Mutating a minibinder against a MoaD/ThiS family protein

The target is a MoaD/ThiS family protein from Chloroflexota.

Target sequence: MQVNFYADLRPLAGGKTVDLNVSAPVTARQALASITRTRPALAEKIWTASGELYDHIHVFINGRQSVFLPQGMETPVQAEDTLDVFPPVGGGSER

Starting binder sequence: SIVALGRQMIRDMDAFDDKNWDTLFGDGDPNDGDVRRARRAAEDAWNDLQNRHLSAIAEEAARQ

Predicted starting complex, target first:
Amino acid sequence: MQVNFYADLRPLAGGKTVDLNVSAPVTARQALASITRTRPALAEKIWTASGELYDHIHVFINGRQSVFLPQGMETPVQAEDTLDVFPPVGGGSER
Amino acid sequence: SIVALGRQMIRDMDAFDDKNWDTLFGDGDPNDGDVRRARRAAEDAWNDLQNRHLSAIAEEAARQ
């Protein structure tokens, strides 16, 4: 499956798109967690210290924003599915 | 539809990143006032575009 990153998440992910090899049933949350587990700088932008997705991170599953899906981030995903992950831009460079 | 609006956001934000990449994340001198002003303007435009799309999706979701 493909996970697309936007803005300053792209350099932290190593490019626009990360391909994840899905060999077992996983949720969108598990797929994103799998990618960030090996990318600590990316993980810091996406997950709170308690392991929750930041409210300002917006995840789309096959073009549908996760907050409007019945299962949200627990939506099952497959090899043909696509995630799109959006951050805010700027803000974090505050002095 | 929520999906159609979401796909539109994906297209627009991807195109924005490609078009404005050097301004947002390039090697411009951060001490150059023109570079800082251009970067800030592009950051504001990116966030504004994102917020417009998110608001449109939320309005559509509320109608369904």

All structures here are computed, as is every judgment of whether a mutation strengthens, weakens or preserves binding; nothing is measured.

We begin with G33P+Q50M, whose predicted effect on affinity is beneficial. Both positions lie in the binder's second helix. Gln50 hydrogen-bonds to the backbone of the target's Pro87, whereas Met50 lies against that proline and the target's His58, and the binder's Trp46 now bonds to the Pro87 backbone instead. A flexible, nonpolar side chain plausibly suits these ring surfaces. Position 33 has no lasting contact as glycine or proline, though proline could stiffen the binder. Since the mutations arrive together, neither can take the credit alone. This variant becomes the parent sequence.

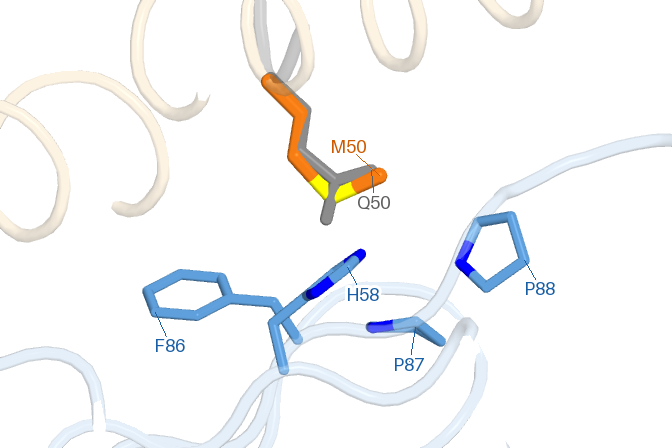
Q50M beside the target's His58, Phe86, Pro87 and Pro88, with the old side chain in gray, the new one in orange and target residues in blue. Throughout, dashed lines are the polar contacts of just the one model drawn; only those that persist from model to model count as bonds in the text.

With R7Q+W46D installed, the design is predicted to be a far inferior binder. Position 7, in the first helix, only grazes the target's Asn62 and Gly63 as either residue. Trp46, however, nestles among the target's Tyr6, Ala7, Phe86 and Val89, besides bonding to the Pro87 backbone, and aspartate retains just a glancing contact with Ala7. Replacing a broad indole with a small charged group in such nonpolar surroundings is the likelier cause, although it is not tested separately. The parent sequence stays.

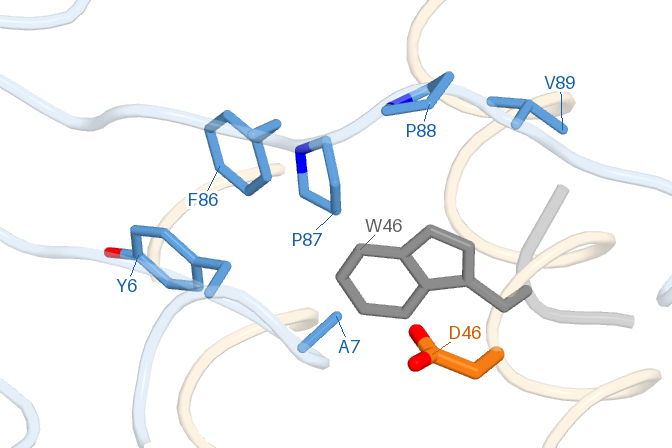
W46D among the target's Tyr6, Ala7, Phe86, Pro87, Pro88 and Val89.

Next comes I57H+A58R, and predicted affinity for the target worsens. Toward the end of the second helix, Ile57 rests on the target's Phe60 and Phe68. Histidine keeps these partners, reaches the target's Arg64 and Gln65, and hydrogen-bonds to the Gln65 backbone, while Arg58 leans on Phe68, which alanine hardly reached. These added contacts do not explain the loss. Burying polar groups against phenylalanines may cost more than it returns, but we cannot assign that to either mutation, and both are dropped.

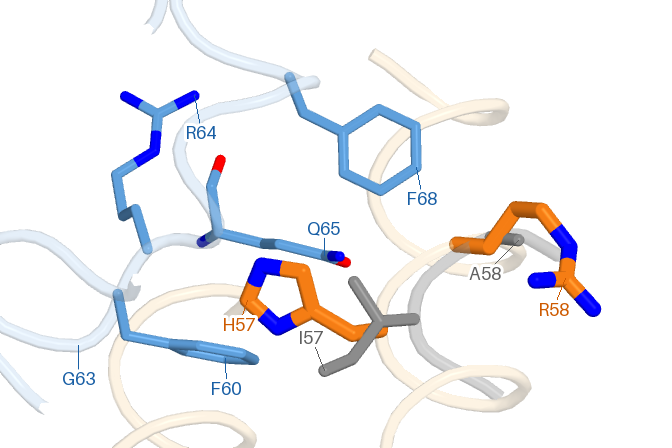
I57H+A58R with the target's Phe60, Gly63, Arg64, Gln65 and Phe68.

The D17P mutant should bind the target less avidly than the parent sequence. Asp17, in the first helix, forms a salt bridge with the target's Arg10 and a hydrogen bond to its Ala7 backbone. Proline makes no sustained contact, and the binder's Trp21, a turn away, loses its hold on the target's Arg10 and Pro11. Proline lacks the amide hydrogen a helix needs, so local distortion may matter more than the particular bonds lost. The mutation is not kept.

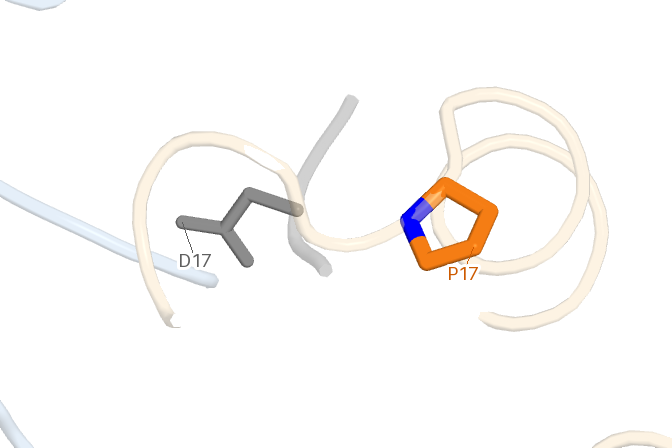
D17P, with the old binder laid onto the new pose and no target residue near enough to be drawn.

Our calculations indicate that D17P+L54R strongly disfavors complex formation. In the parent sequence, Leu54 of the second helix covers the target's His58 and Phe60. The variant yields no reliable bound arrangement, so its contacts cannot be read. Because D17P alone does less harm, L54R appears to add to the damage, perhaps by forcing a long, charged side chain onto an aromatic surface that leucine fits well. We keep the parent sequence.

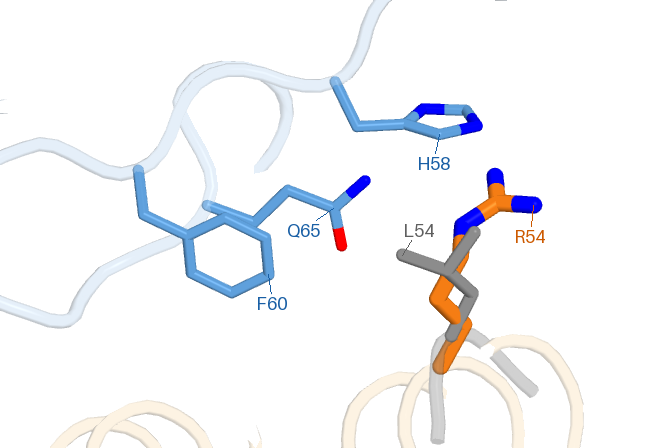
L54R near the target's His58, Phe60 and Gln65.

Once D22E is in place, the binder is expected to bind about as before. This first-helix position has no persistent contact with the target as either acid. Lengthening the side chain while keeping its charge gives the interface little to respond to, and Asp22 stays.

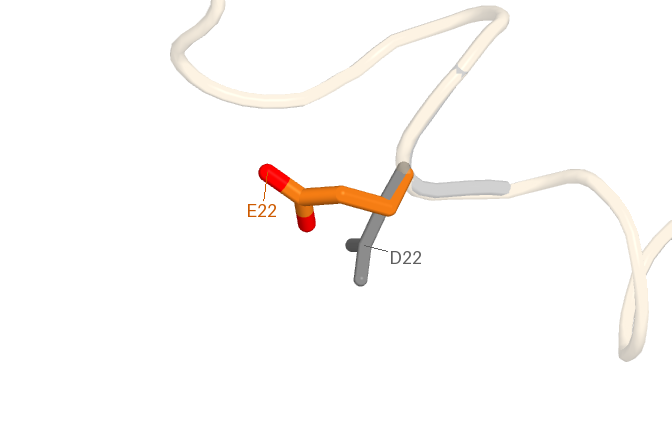
D22E, with no target residue within drawing range.

For I2V, essentially no effect on affinity is expected. Near the start of the first helix, isoleucine and valine both merely brush the target's Gly63. The methyl group removed seems to contribute little, and the parent sequence is unchanged.

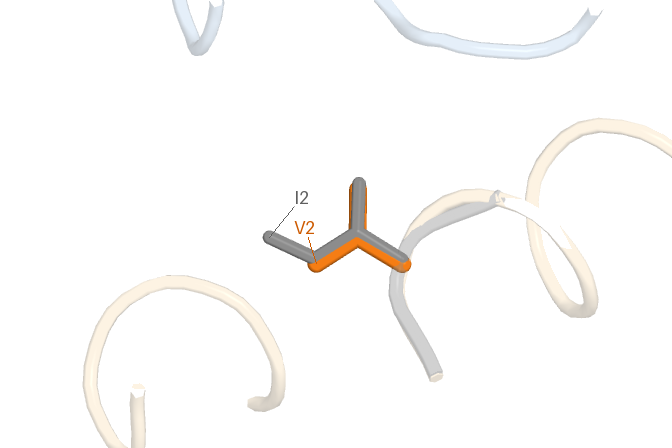
I2V, with no target residue close enough to be shown.

With M50S installed, the design should prove an inferior binder. Serine gives up methionine's contacts with the target's His58 and Pro87 and makes no stable ones of its own. Elsewhere, the binder's Trp21 slips off the target's Ala7, and its Glu43 off Gly90. This single mutation shows that position 50 matters in the models, probably because a long side chain is needed to span the gap. It does not tell us how much G33P contributed earlier. Met50 is retained.

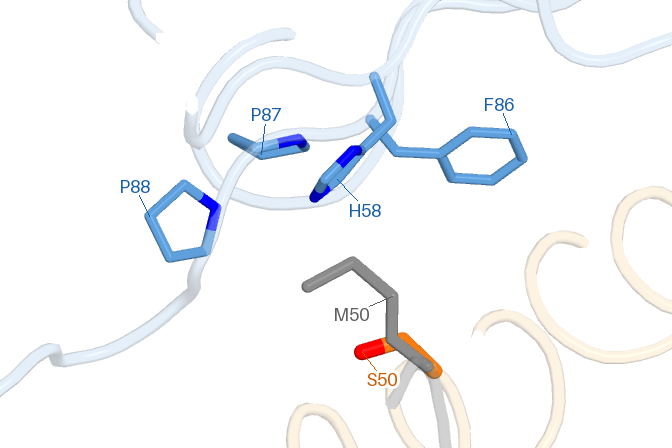
M50S beside the target's His58, Phe86, Pro87 and Pro88.

We then come to R7N, and predicted affinity is roughly maintained. Arginine skims the target's loop at Asn62 and Gly63, and asparagine skims Gly63 alone. Neither the length nor the charge of Arg7 seems important, which also points toward W46D as the main problem in R7Q+W46D. The parent sequence stands.

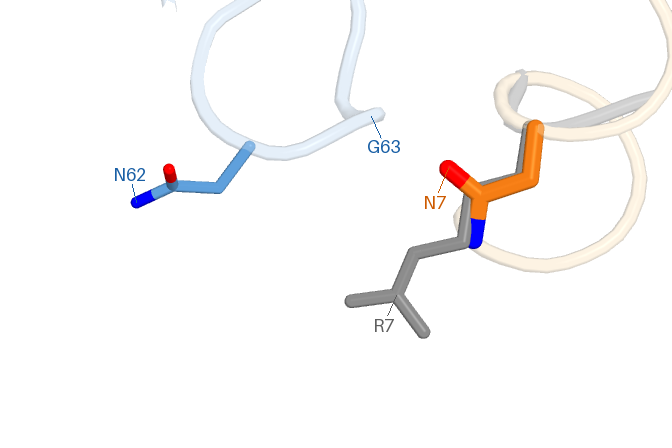
R7N near the target's Asn62 and Gly63.

The R40H mutant should bind the target much as the parent sequence does. Position 40 lies in the second helix and has no consistent partner on the target with either side chain. That presumably explains why a shorter, mostly neutral residue makes so little difference. Arg40 remains.

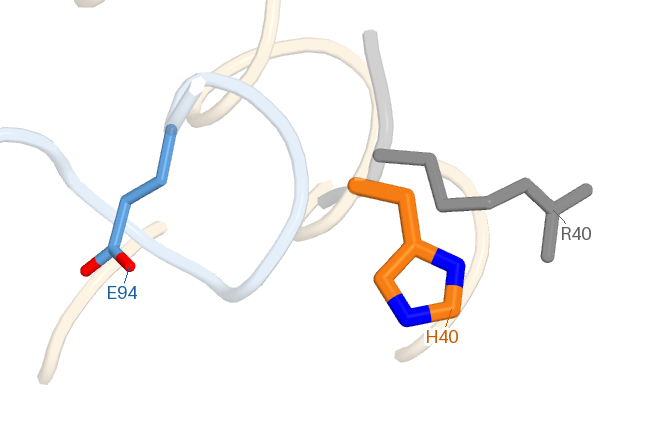
R40H with the target's Glu94.

The calculations suggest that I10K+W21M disfavors complex formation. Both mutations are in the first helix. Ile10 sits against the target's Asp84 and Phe86; lysine gains a salt bridge to Asp84 and a hydrogen bond to the target's Tyr6, but leaves Phe86. Trp21 spreads over the target's Ala7, Arg10 and Pro11, whereas methionine scarcely reaches Ala7. The new polar bonds may not repay the lost nonpolar cover, since charged groups must shed water to pair. Either mutation could be responsible, and neither is carried forward.

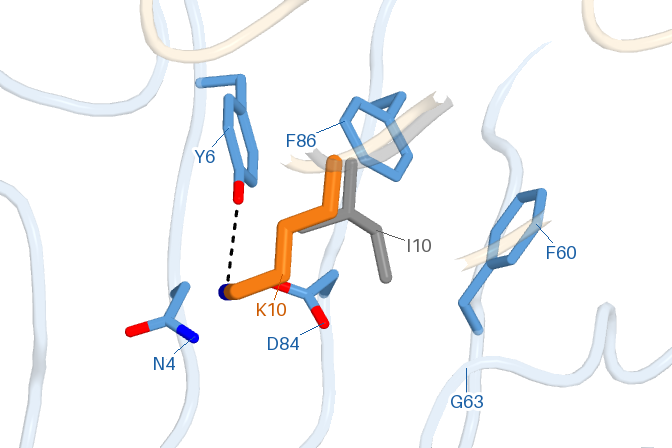
I10K among the target's Asn4, Tyr6, Phe60, Gly63, Asp84 and Phe86.

Once A61L is made, the binder is predicted to bind about as tightly as before. At the far end of the second helix, alanine already touches the target's Phe68, and leucine does the same without finding another partner. Extra bulk apparently buys little at this edge of the interface, so Ala61 stays.

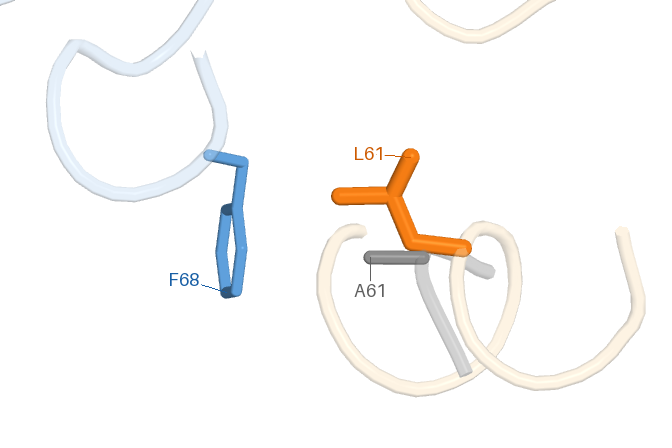
A61L against the target's Phe68.

The expected effect of R40Q on affinity is negligible. Glutamine, like arginine and histidine at this position, forms no regular contact with the target. The positive charge here looks dispensable, but removing it brings no advantage, and we leave the parent sequence as it is.

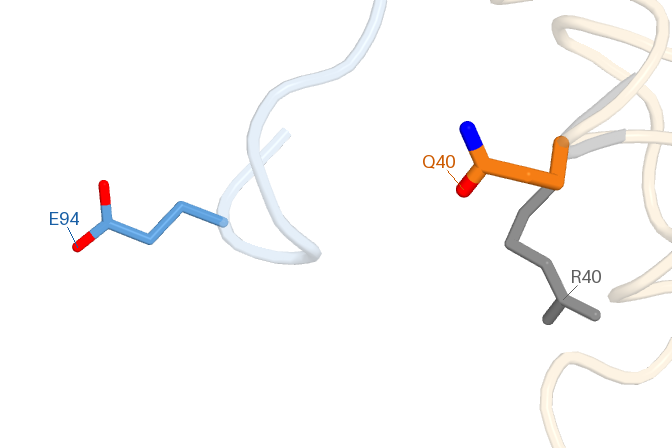
R40Q with the target's Glu94.

With A61N installed, the design should be a roughly equivalent binder. Asparagine still meets the target's Phe68, and the binder's Asp14 loses contact with the target's Tyr6 at no evident cost. Small, bulky and polar residues all fare alike at position 61, suggesting that this contact is not selective. The mutation is set aside.

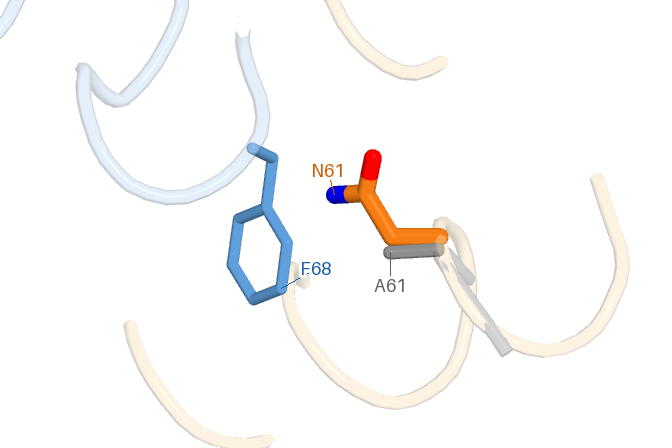
A61N against the target's Phe68.

Next is F25Y, and predicted affinity for the target improves. Phe25, in the first helix, lies against the target's loop residues Ala7 and Asp8. Tyrosine preserves that fit and adds a hydrogen bond to the Asp8 backbone. The likely advantage is that the ring already places the new hydroxyl near a partner, so a polar bond comes without sacrificing the existing packing. F25Y joins G33P and Q50M in the parent sequence.

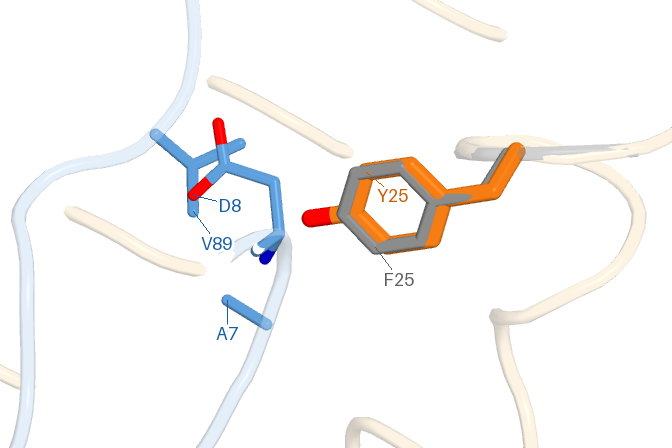
F25Y beside the target's Ala7, Asp8 and Val89.

The D14F+L54A mutant should bind the target far less avidly than the parent sequence. Asp14, in the first helix, touches the target's Tyr6 and forms salt bridges with its Arg10 and Lys16, which phenylalanine cannot do. Alanine is probably too short to replace Leu54 over the target's His58 and Phe60. No trustworthy complex emerges, so these explanations rest on the old contacts alone. Both variants that alter Leu54 lose a dependable binding mode, but each carries another mutation. The parent sequence is retained.

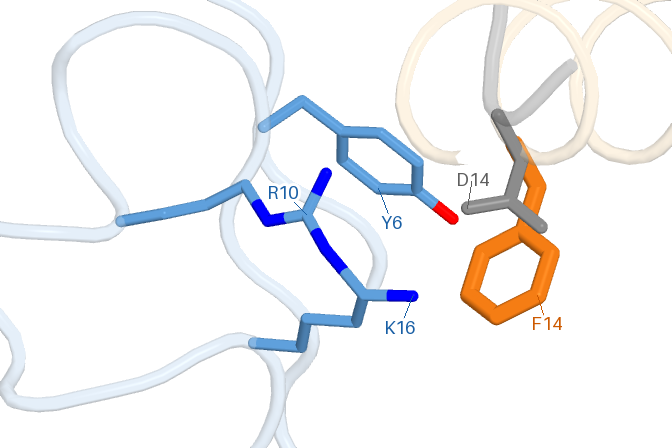
D14F with the target's Tyr6, Arg10 and Lys16.

Our calculations indicate that M13A strongly disfavors complex formation. Met13 reaches from the first helix to the target's Phe86. Alanine still contacts Phe86 and also touches the target's Tyr6, so the partners alone do not account for so large a loss. Removing most of the side chain probably leaves a poorly filled space and lets the helices shift. Consistent with that, the binder's Asp14, Trp21 and Glu43 lose contact with the target's Tyr6, Ala7 and Val89, respectively. Met13 stays.

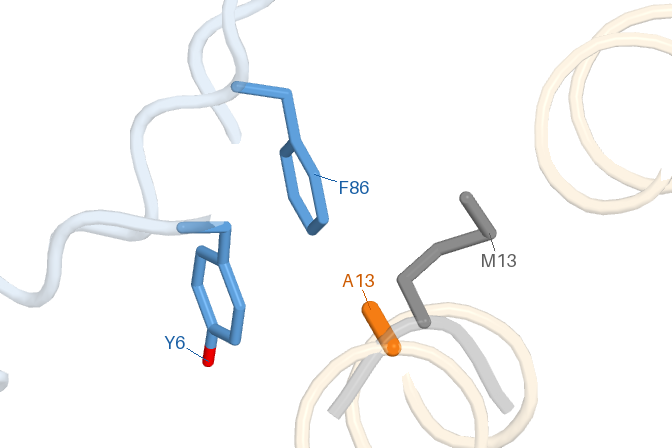
M13A next to the target's Tyr6 and Phe86.

Once D17L is introduced, the binder is predicted to bind the target more tightly. Leucine gives up aspartate's salt bridge to the target's Arg10 and its hydrogen bond to the Ala7 backbone, and settles against the target's Tyr6 and Ala7. The binder's Tyr25 also gains a hydrogen bond to the target's Asp8 side chain, while Trp21 leaves Ala7. Nonpolar packing seems to be worth more here than the polar bonds it replaces. Proline loses those same bonds with the opposite result, plausibly because it strains the helix and supplies no replacement contact. D17L enters the parent sequence.

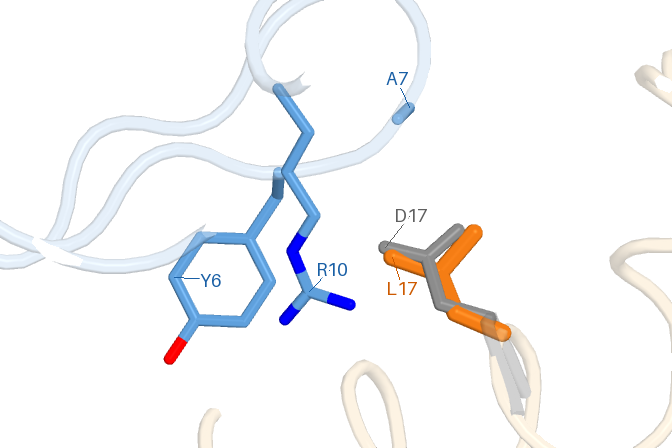
D17L with the target's Tyr6, Ala7 and Arg10.

For R7L, no appreciable effect on affinity is expected. Leucine makes firmer contact with the target's Gly63 than arginine does, but no longer grazes Asn62. A glycine offers little surface to bury, which may be why the closer contact brings no gain. As with asparagine, the position proves tolerant in the models, and Arg7 is kept.

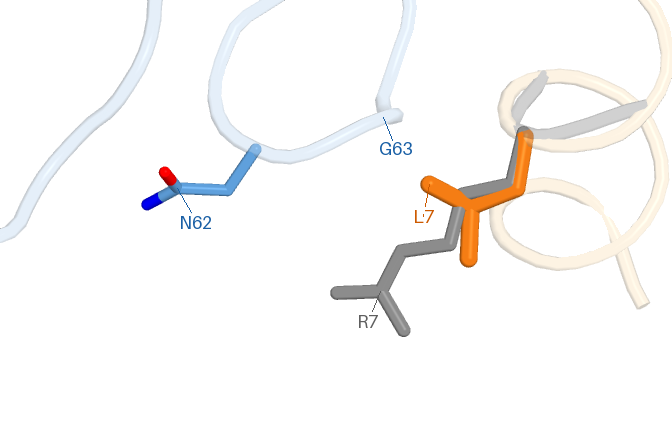
R7L near the target's Asn62 and Gly63.

The best design overall carries D17L+F25Y+G33P+Q50M. It is predicted to bind far better than the starting design, and its interface is modelled with confidence.

Final binder sequence: SIVALGRQMIRDMDAFLDKNWDTLYGDGDPNDPDVRRARRAAEDAWNDLMNRHLSAIAEEAARQ

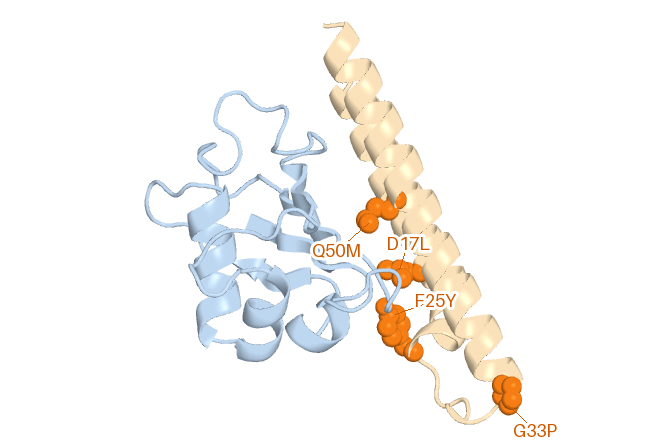
The whole final complex, with the target in pale blue, the binder in pale orange and the side chains that differ from the start as orange spheres.

Against this target, the predictions favor substantial nonpolar side chains covering its strand residues Tyr6, His58, Phe60 and Phe86 and the adjoining loops. On the binder's first helix, that means methionine at 13 over Phe86 and leucine at 17 against Tyr6 and Ala7. Tyrosine at 25 combines packing with hydrogen bonds to the target's Asp8. On the second helix, a long side chain such as methionine is favored at 50, reaching the target's His58, Pro87 and Pro88.

The binder's Trp46 and Leu54 also look worth preserving, as do Ile10, Asp14, Trp21 and Ile57, although all were changed only in pairs. Trp46 supplies a large ring and a hydrogen bond, Asp14 an acid for the target's Arg10, and the others mainly nonpolar cover. Binder positions 2, 7, 22, 40 and 61 tolerate the substitutions tried, with no predicted gain. The predictions argue against shrinking the binder's methionines at 13 and 50, putting proline at 17, and, more tentatively, placing charged or polar groups on the target's aromatic surface. They favor new hydrogen bonds where the packing around them is preserved.